Interviewer: The target is an SCP2 domain-containing protein from Planctomycetota: MAYIRMNERPEIPDYITHTEYFNHLLKDRVNNSPISKIPNLSAIIQFEITDRGKGIWYVVVENGFVTEVTKEMLEKPTCVFILDSDTFLSILRREITPQKAFFKGKVTIKGNMLLALKMNILVEYM

The starting design is an antibody Fv: VH: QVQLVQSGAEVKKPGASVKVSCKASGYTSTVKTYHWVRQAPGQGLEWMGYIIPKQGITKYNEKFRGKATMTSDTSASTAYMELSSLRSDDTAVYYCARMGDDNISLEYWGQGTTVTVSS VL: DIVMTQSPSTLSASVGDRVTITCKASQDVGNYLAWYQQKPGKAPKLLISDATTLQSGVPSRFSGSGSGTEFTLTISSLQPDDFATYFCQQINILTSTFGQGTKLEIK

Backbone model:
Amino acid sequence: MAYIRMNERPEIPDYITHTEYFNHLLKDRVNNSPISKIPNLSAIIQFEITDRGKGIWYVVVENGFVTEVTKEMLEKPTCVFILDSDTFLSILRREITPQKAFFKGKVTIKGNMLLALKMNILVEYM
Amino acid sequence: QVQLVQSGAEVKKPGASVKVSCKASGYTSTVKTYHWVRQAPGQGLEWMGYIIPKQGITKYNEKFRGKATMTSDTSASTAYMELSSLRSDDTAVYYCARMGDDNISLEYWGQGTTVTVSS
Amino acid sequence: DIVMTQSPSTLSASVGDRVTITCKASQDVGNYLAWYQQKPGKAPKLLISDATTLQSGVPSRFSGSGSGTEFTLTISSLQPDDFATYFCQQINILTSTFGQGTKLEIK
């Protein structure tokens, strides 16, 4: 695996679906670059998108690297985020922060709430 | 134009309970999180917790766990806070507050409800 | 637990003075910090959200700065209406904490 630039994040195209994001944009970055602000994080993060091609995606983080993005069920996720497609894409595009979306009732969070406090860092990587 | 109107002052004896209401009116944002804040006489502001009625979520400051119970009635646009087993040091003004549209700060405040606990 | 520490606790100043109040967080709170003004017998009034954003209807002599763990509220030229108690607050999805307050008194 070769790094061209540390912490490089691709632009999120205006036309992308959440399905294309998980299955291609994020998945193609597996093992490519660390989440620099949380280098010791290991967690299984479940995203449940509730509309527009709804589904569940798992993002596996090991020692600050996203090592897997999959729709195959993983047991005992560390944290679960439940939100609709528009909210998910708005967060990725930084049109609303994850914390503001949570308080507006646009995101349901289950599991480890301490990990959920790191949502801004995760979104900056993602 | 959002207004939060709280129930009136209460005088209670030690051991009693009290339920404070906070009714929202006017055009409201999509944000429906209610916060409760107390202020003892001559003291600063103390965060008690929040309730997100849409998600059925409550969070309490640990100091008030078991003392305060927050509930809501979304059909009436009203949040409630009940204080149990009242003591004299529960004497305070209790505020409800709601977040603004584009921030998580407490933009809208009720007028406060004075709860006095004395024998 | 995030502790918010304001300084000073009491400040005496004259009309026209430049006043600075600081707030320190025990942990990094990003920019999720608010400033409130409270007058006796009244509910707090939001002045500044997100560390630096002046709320509608608040005079431009008020400003906020800082991020992370250190924050400042500045009143550039103190007016009679500004004598009050000022609070900072952080909010996250687990907790919220107010600073202990700064009482601004006429000298």

How does it sit?

Designer: I'll mark heavy and light chain residues H: and L:, leave target residues bare, and number each chain sequentially. Both chains surround F102 and F103. The third light loop covers a hydrophobic patch around M113 and L117, while polar groups meet K100 and K104. All structures and binding outcomes here are computational estimates, and none has been measured.

Interviewer: With that as the reference, what does H:T30A do?

Designer: H:T30, in the first heavy loop, has no lasting target contact. Predicted binding is essentially unchanged. Alanine makes none either, and although H:I104 loses its contact with Q99, the reference stands.

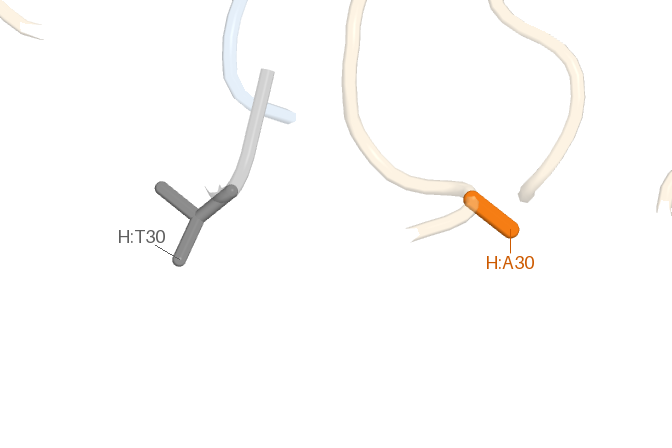
H:T30A is overlaid on the new pose, with the old side chain gray and the new orange; target residues, blue in other close-ups, are too distant to appear. Dashes in these pictures mark polar contacts in a single prediction; the description keeps to bonds found in a majority of the models.

Interviewer: And L:Y32E/L:I91V?

Designer: L:Y32 lies against Q99 and hydrogen-bonds to N120, while L:I91 touches F103. Predicted binding is weaker. No reliable pose emerges, so lost packing is only a guess, and neither mutation can be singled out.

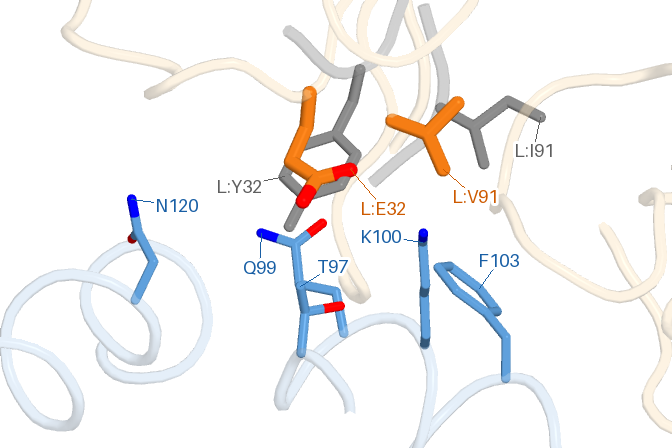
L:Y32E/L:I91V is shown with Q99, K100, F103 and N120.

Interviewer: What about H:I104W?

Designer: This isoleucine, in the third heavy loop, nestles against Q99, K100 and F103. Predicted binding drops sharply. The mutant cannot be placed with confidence; tryptophan may be too bulky here.

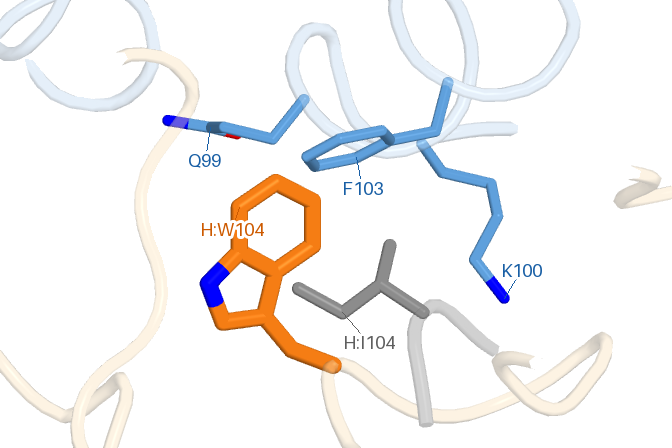
H:I104W is shown with Q99, K100 and F103.

Interviewer: How does H:D102Y/L:L94F fare?

Designer: The backbone of H:D102 hydrogen-bonds to K100, and L:L94 rests on M113, L114 and L117. The pair gives much weaker predicted binding. Either new ring might crowd the interface, but the pose is too uncertain to tell.

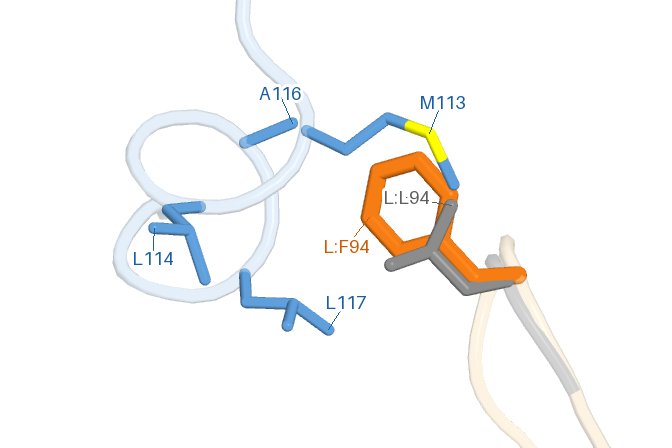
L:L94F is shown with M113, L114, A116 and L117.

Interviewer: And H:I104F?

Designer: It replaces the same isoleucine beside Q99, K100 and F103. Predicted binding is reduced, though less than with tryptophan. Phenylalanine reaches the same residues, which suggests that the space suits a compact, branched side chain better than a ring.

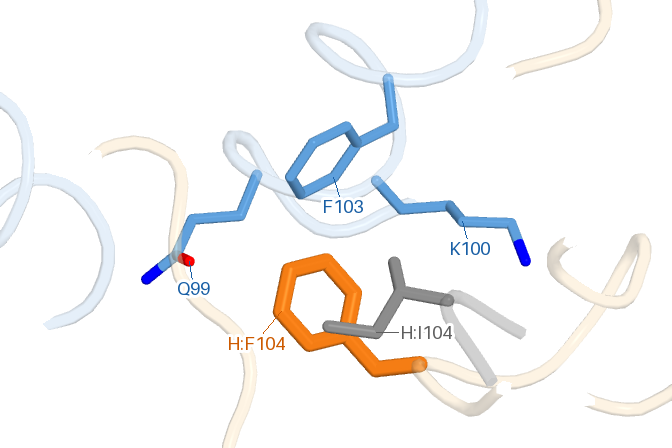
H:I104F appears beside Q99, K100 and F103.

Interviewer: What happens with H:K32N?

Designer: H:K32 has no stable partner on the target. Predicted binding improves, and this mutant becomes the reference. Asparagine has no partner either, so contacts don't explain the gain. Removing a positive charge near a lysine-rich surface may help.

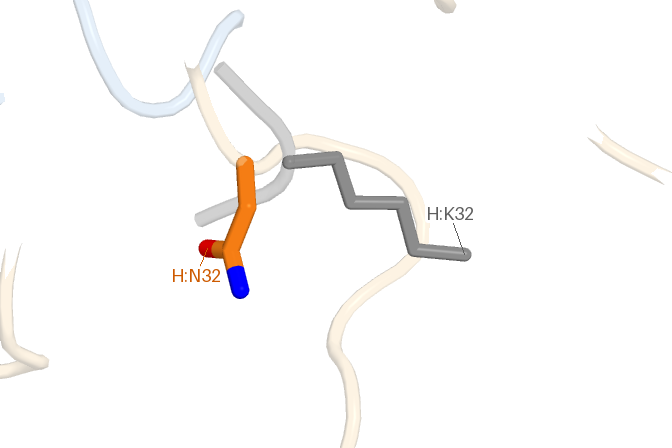
H:K32N is shown with no target residue near enough to draw.

Interviewer: And its neighbor, H:V31G?

Designer: The valine leans on K104. Predicted binding stays about level, so the mutation is not kept. Glycine only grazes F103, K104 and G105, and H:I57 leaves F102. New hydrogen bonds from H:T33 and H:Q55 to the target backbone may compensate.

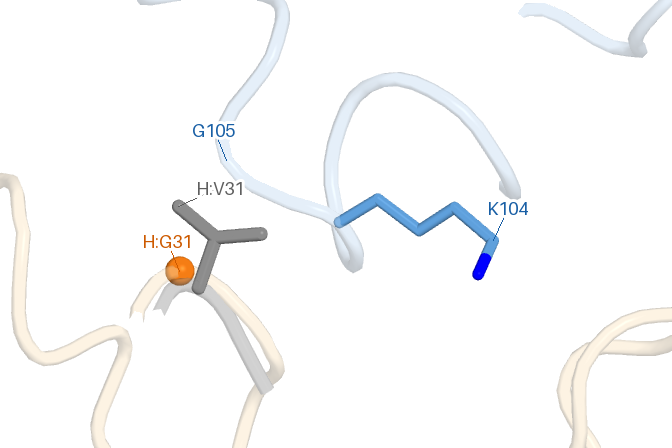
H:V31G is shown with K104 and G105.

Interviewer: What does H:Q55N do?

Designer: H:Q55, in the second heavy loop, touches G105 and hydrogen-bonds to its backbone. Predicted binding is stronger, making this the reference. Asparagine merely brushes G105, V107 and T108, and H:I57 loses F102. However, H:N32 now hydrogen-bonds to K104, H:T33 pairs backbone to backbone with F103, and H:K54 meets G105. The shorter side chain probably lets its neighbors settle closer.

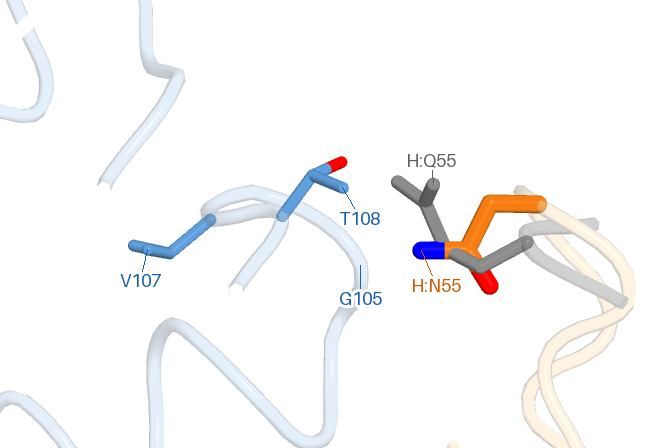
H:Q55N is shown with G105, V107 and T108.

Interviewer: How about H:I52P?

Designer: H:I52 sits against F102 and F103. The mutant's predicted binding is far weaker. Proline holds no steady contact, and K104 loses both its hydrogen bond with H:N32 and its salt bridge with H:D101. Besides removing packing, proline may distort the loop.

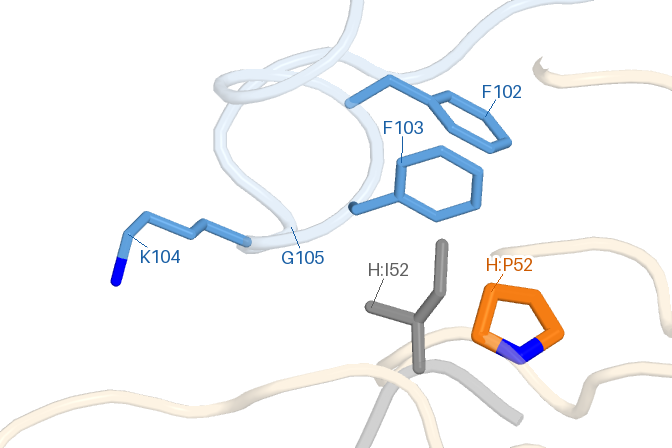
H:I52P is shown with F102, F103, K104 and G105.

Interviewer: And L:Y32K/L:I93V?

Designer: L:Y32 touches and hydrogen-bonds to Q99, while L:I93 spans F102, F103, M113, A116, L117 and M119. Together the mutations reduce predicted binding. Lysine hardly reaches T97 and Q99, and valine gives up L117 and M119, though L:L94 gains L114. Either loss of coverage could be responsible.

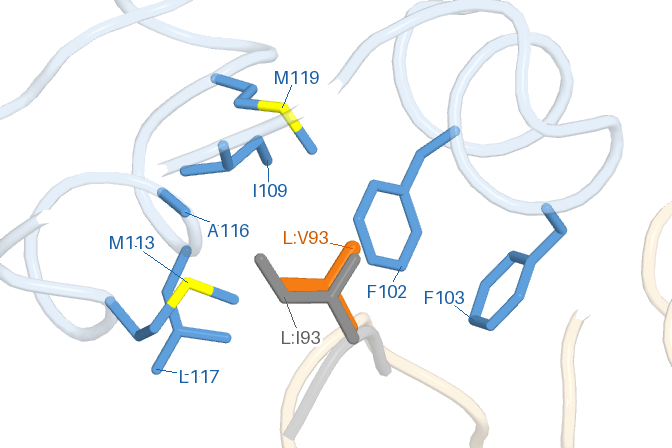
L:I93V is shown amid F102, F103, M113, A116, L117 and M119.

Interviewer: What about H:Y50I/H:K54R?

Designer: H:Y50 lies against F102 and F103, and H:K54 against G105. Predicted binding weakens. Arginine adds a hydrogen bond to the G105 backbone and contact with K106, but isoleucine keeps only F103, which L:I93 no longer touches. The lost aromatic packing plausibly outweighs the gains, though the mutations aren't separated.

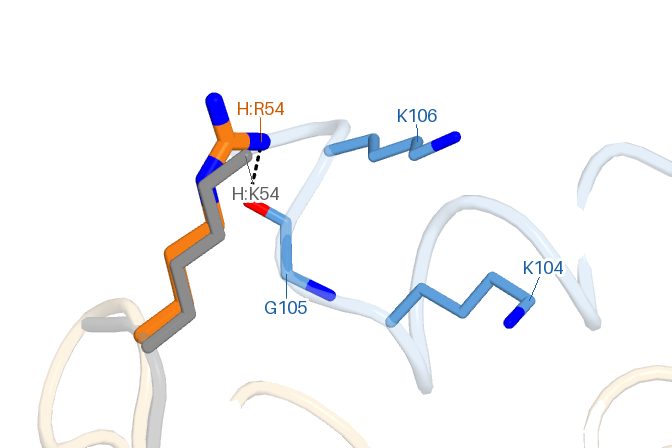
H:K54R is shown with K104, G105 and K106.

Interviewer: How does H:D101Q compare?

Designer: The aspartate forms a salt bridge with K104. Predicted binding is about the same, and the reference stays. Glutamine scarcely touches K104, and the H:N32 hydrogen bond and H:T33 backbone pairing also go. These polar links seem to add little net benefit, perhaps because water competes for them.

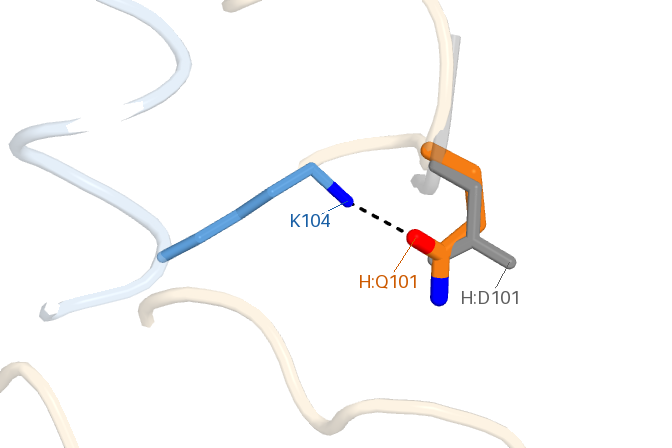
H:D101Q is shown with K104.

Interviewer: And H:V31G/H:I57T?

Designer: H:V31 still rests on K104, while H:I57 has no persistent contact. Predicted binding is improved, and both mutations enter the reference. Glycine skims F103, K104 and G105, and threonine skims F102. H:N55 gains a hydrogen bond to T108, H:N32 trades its bond to K104 for packing, and H:I52 loses F103. Glycine alone is neutral in the earlier background, so the gain may come from threonine or from the combination.

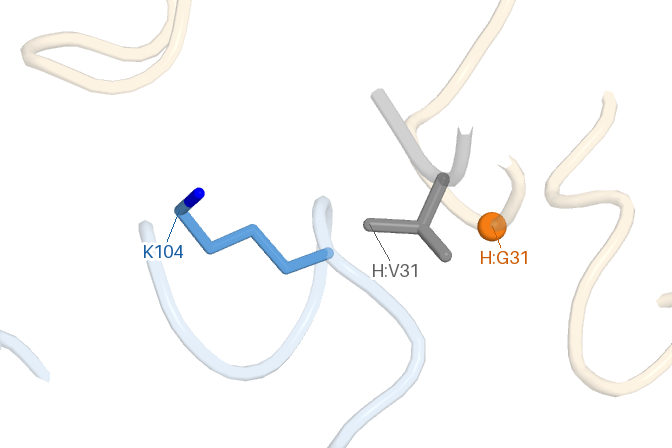
H:V31G appears beside K104.

Interviewer: What does H:M99E do?

Designer: The methionine lies along F103 and K104. Predicted binding is greatly reduced. Glutamate makes a salt bridge with K104 but leaves F103, and H:N32 loses K104. An ion pair apparently cannot repay the cost of replacing hydrophobic packing with a charge.

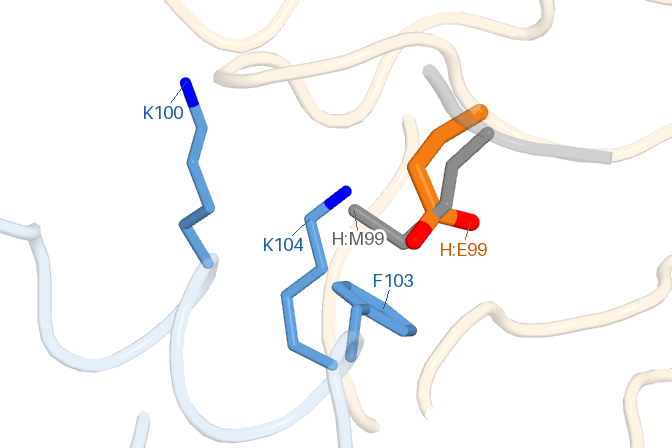
H:M99E is shown with K100, F103 and K104.

Interviewer: How about H:N32W/H:T33Y?

Designer: H:N32 touches K104, while H:T33 contacts F103 and hydrogen-bonds to its backbone. Predicted binding falls steeply. Tryptophan finds no stable partner, tyrosine touches F103 without those bonds, and the H:D101 salt bridge disappears. One or both rings may prevent the loop's close approach.

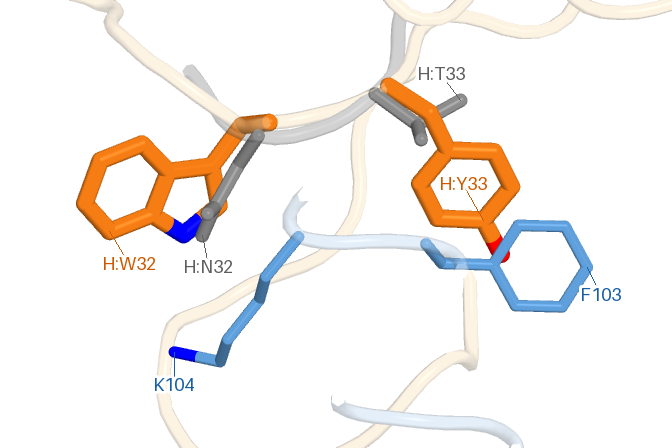
H:N32W/H:T33Y is shown with F103 and K104.

Interviewer: And H:I52F?

Designer: In this reference, H:I52 touches only F102. Phenylalanine makes predicted binding much weaker. It reaches F102, F103 and G105, but H:T33 loses a hydrogen bond to the F103 backbone, H:K54 loses G105, and H:N55 loses its bond to T108. The ring seems to win contacts by displacing its neighbors.

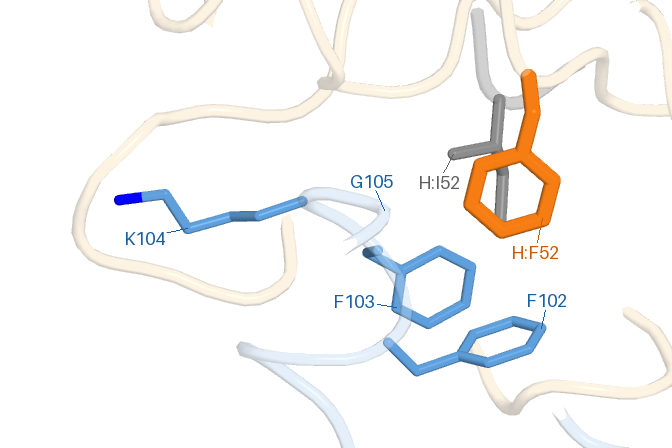
H:I52F is shown with F102, F103, K104 and G105.

Interviewer: What happens with H:Y50K?

Designer: The tyrosine covers F102 and F103. Predicted binding is far weaker. There is no trustworthy pose, but a charged lysine is probably a poor partner for these rings. That fits the decline when isoleucine replaces this tyrosine alongside H:K54R.

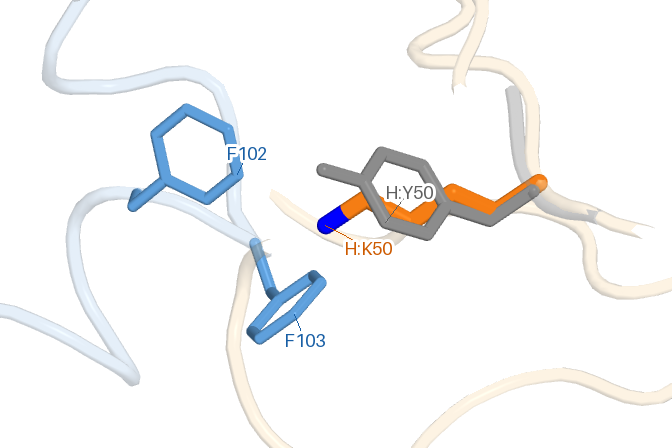
H:Y50K is laid onto the earlier design's pose, beside F102 and F103.

Interviewer: Which design ranks highest overall?

Designer: The one carrying H:V31G/H:K32N/H:Q55N/H:I57T, with a confidently modelled interface and far stronger predicted binding than the start. Its sequence is: VH: QVQLVQSGAEVKKPGASVKVSCKASGYTSTGNTYHWVRQAPGQGLEWMGYIIPKNGTTKYNEKFRGKATMTSDTSASTAYMELSSLRSDDTAVYYCARMGDDNISLEYWGQGTTVTVSS VL: DIVMTQSPSTLSASVGDRVTITCKASQDVGNYLAWYQQKPGKAPKLLISDATTLQSGVPSRFSGSGSGTEFTLTISSLQPDDFATYFCQQINILTSTFGQGTKLEIK

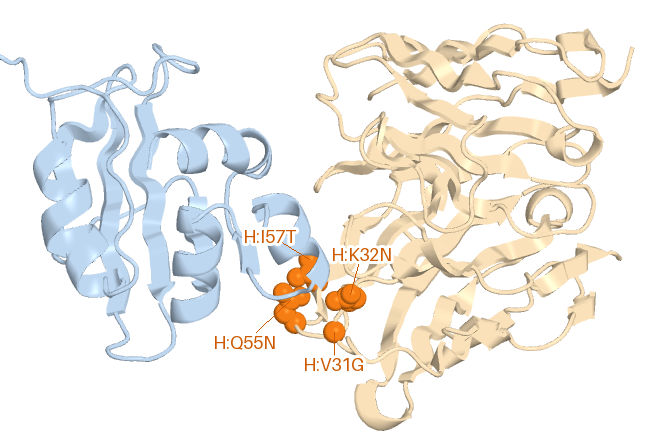
The whole final complex has the target in pale blue, the binder in pale orange, and side chains that differ from the start as orange spheres.

Interviewer: So what does this target want from a binder?

Designer: The predictions favor a snug, largely hydrophobic enclosure for F102 and F103: an aromatic ring at H:Y50, branched aliphatic side chains at H:I52 and H:I104, and an uncharged, flexible one at H:M99. They also favor keeping small H:T33 against the F103 backbone, L:Y32 on Q99, L:I91 on F103, and aliphatic L:I93 and L:L94 over M113 and L117, although that evidence comes from paired mutations.

Around the rim, from K104 to T108, they favor small or neutral polar residues, such as H:N32 and H:N55, with H:G31 and H:T57 together nearby. The H:D101 salt bridge appears dispensable. They disfavor charges beside the phenylalanines, proline in place of H:I52, and large rings where an aliphatic side chain already fits, even when the ring touches more of the target.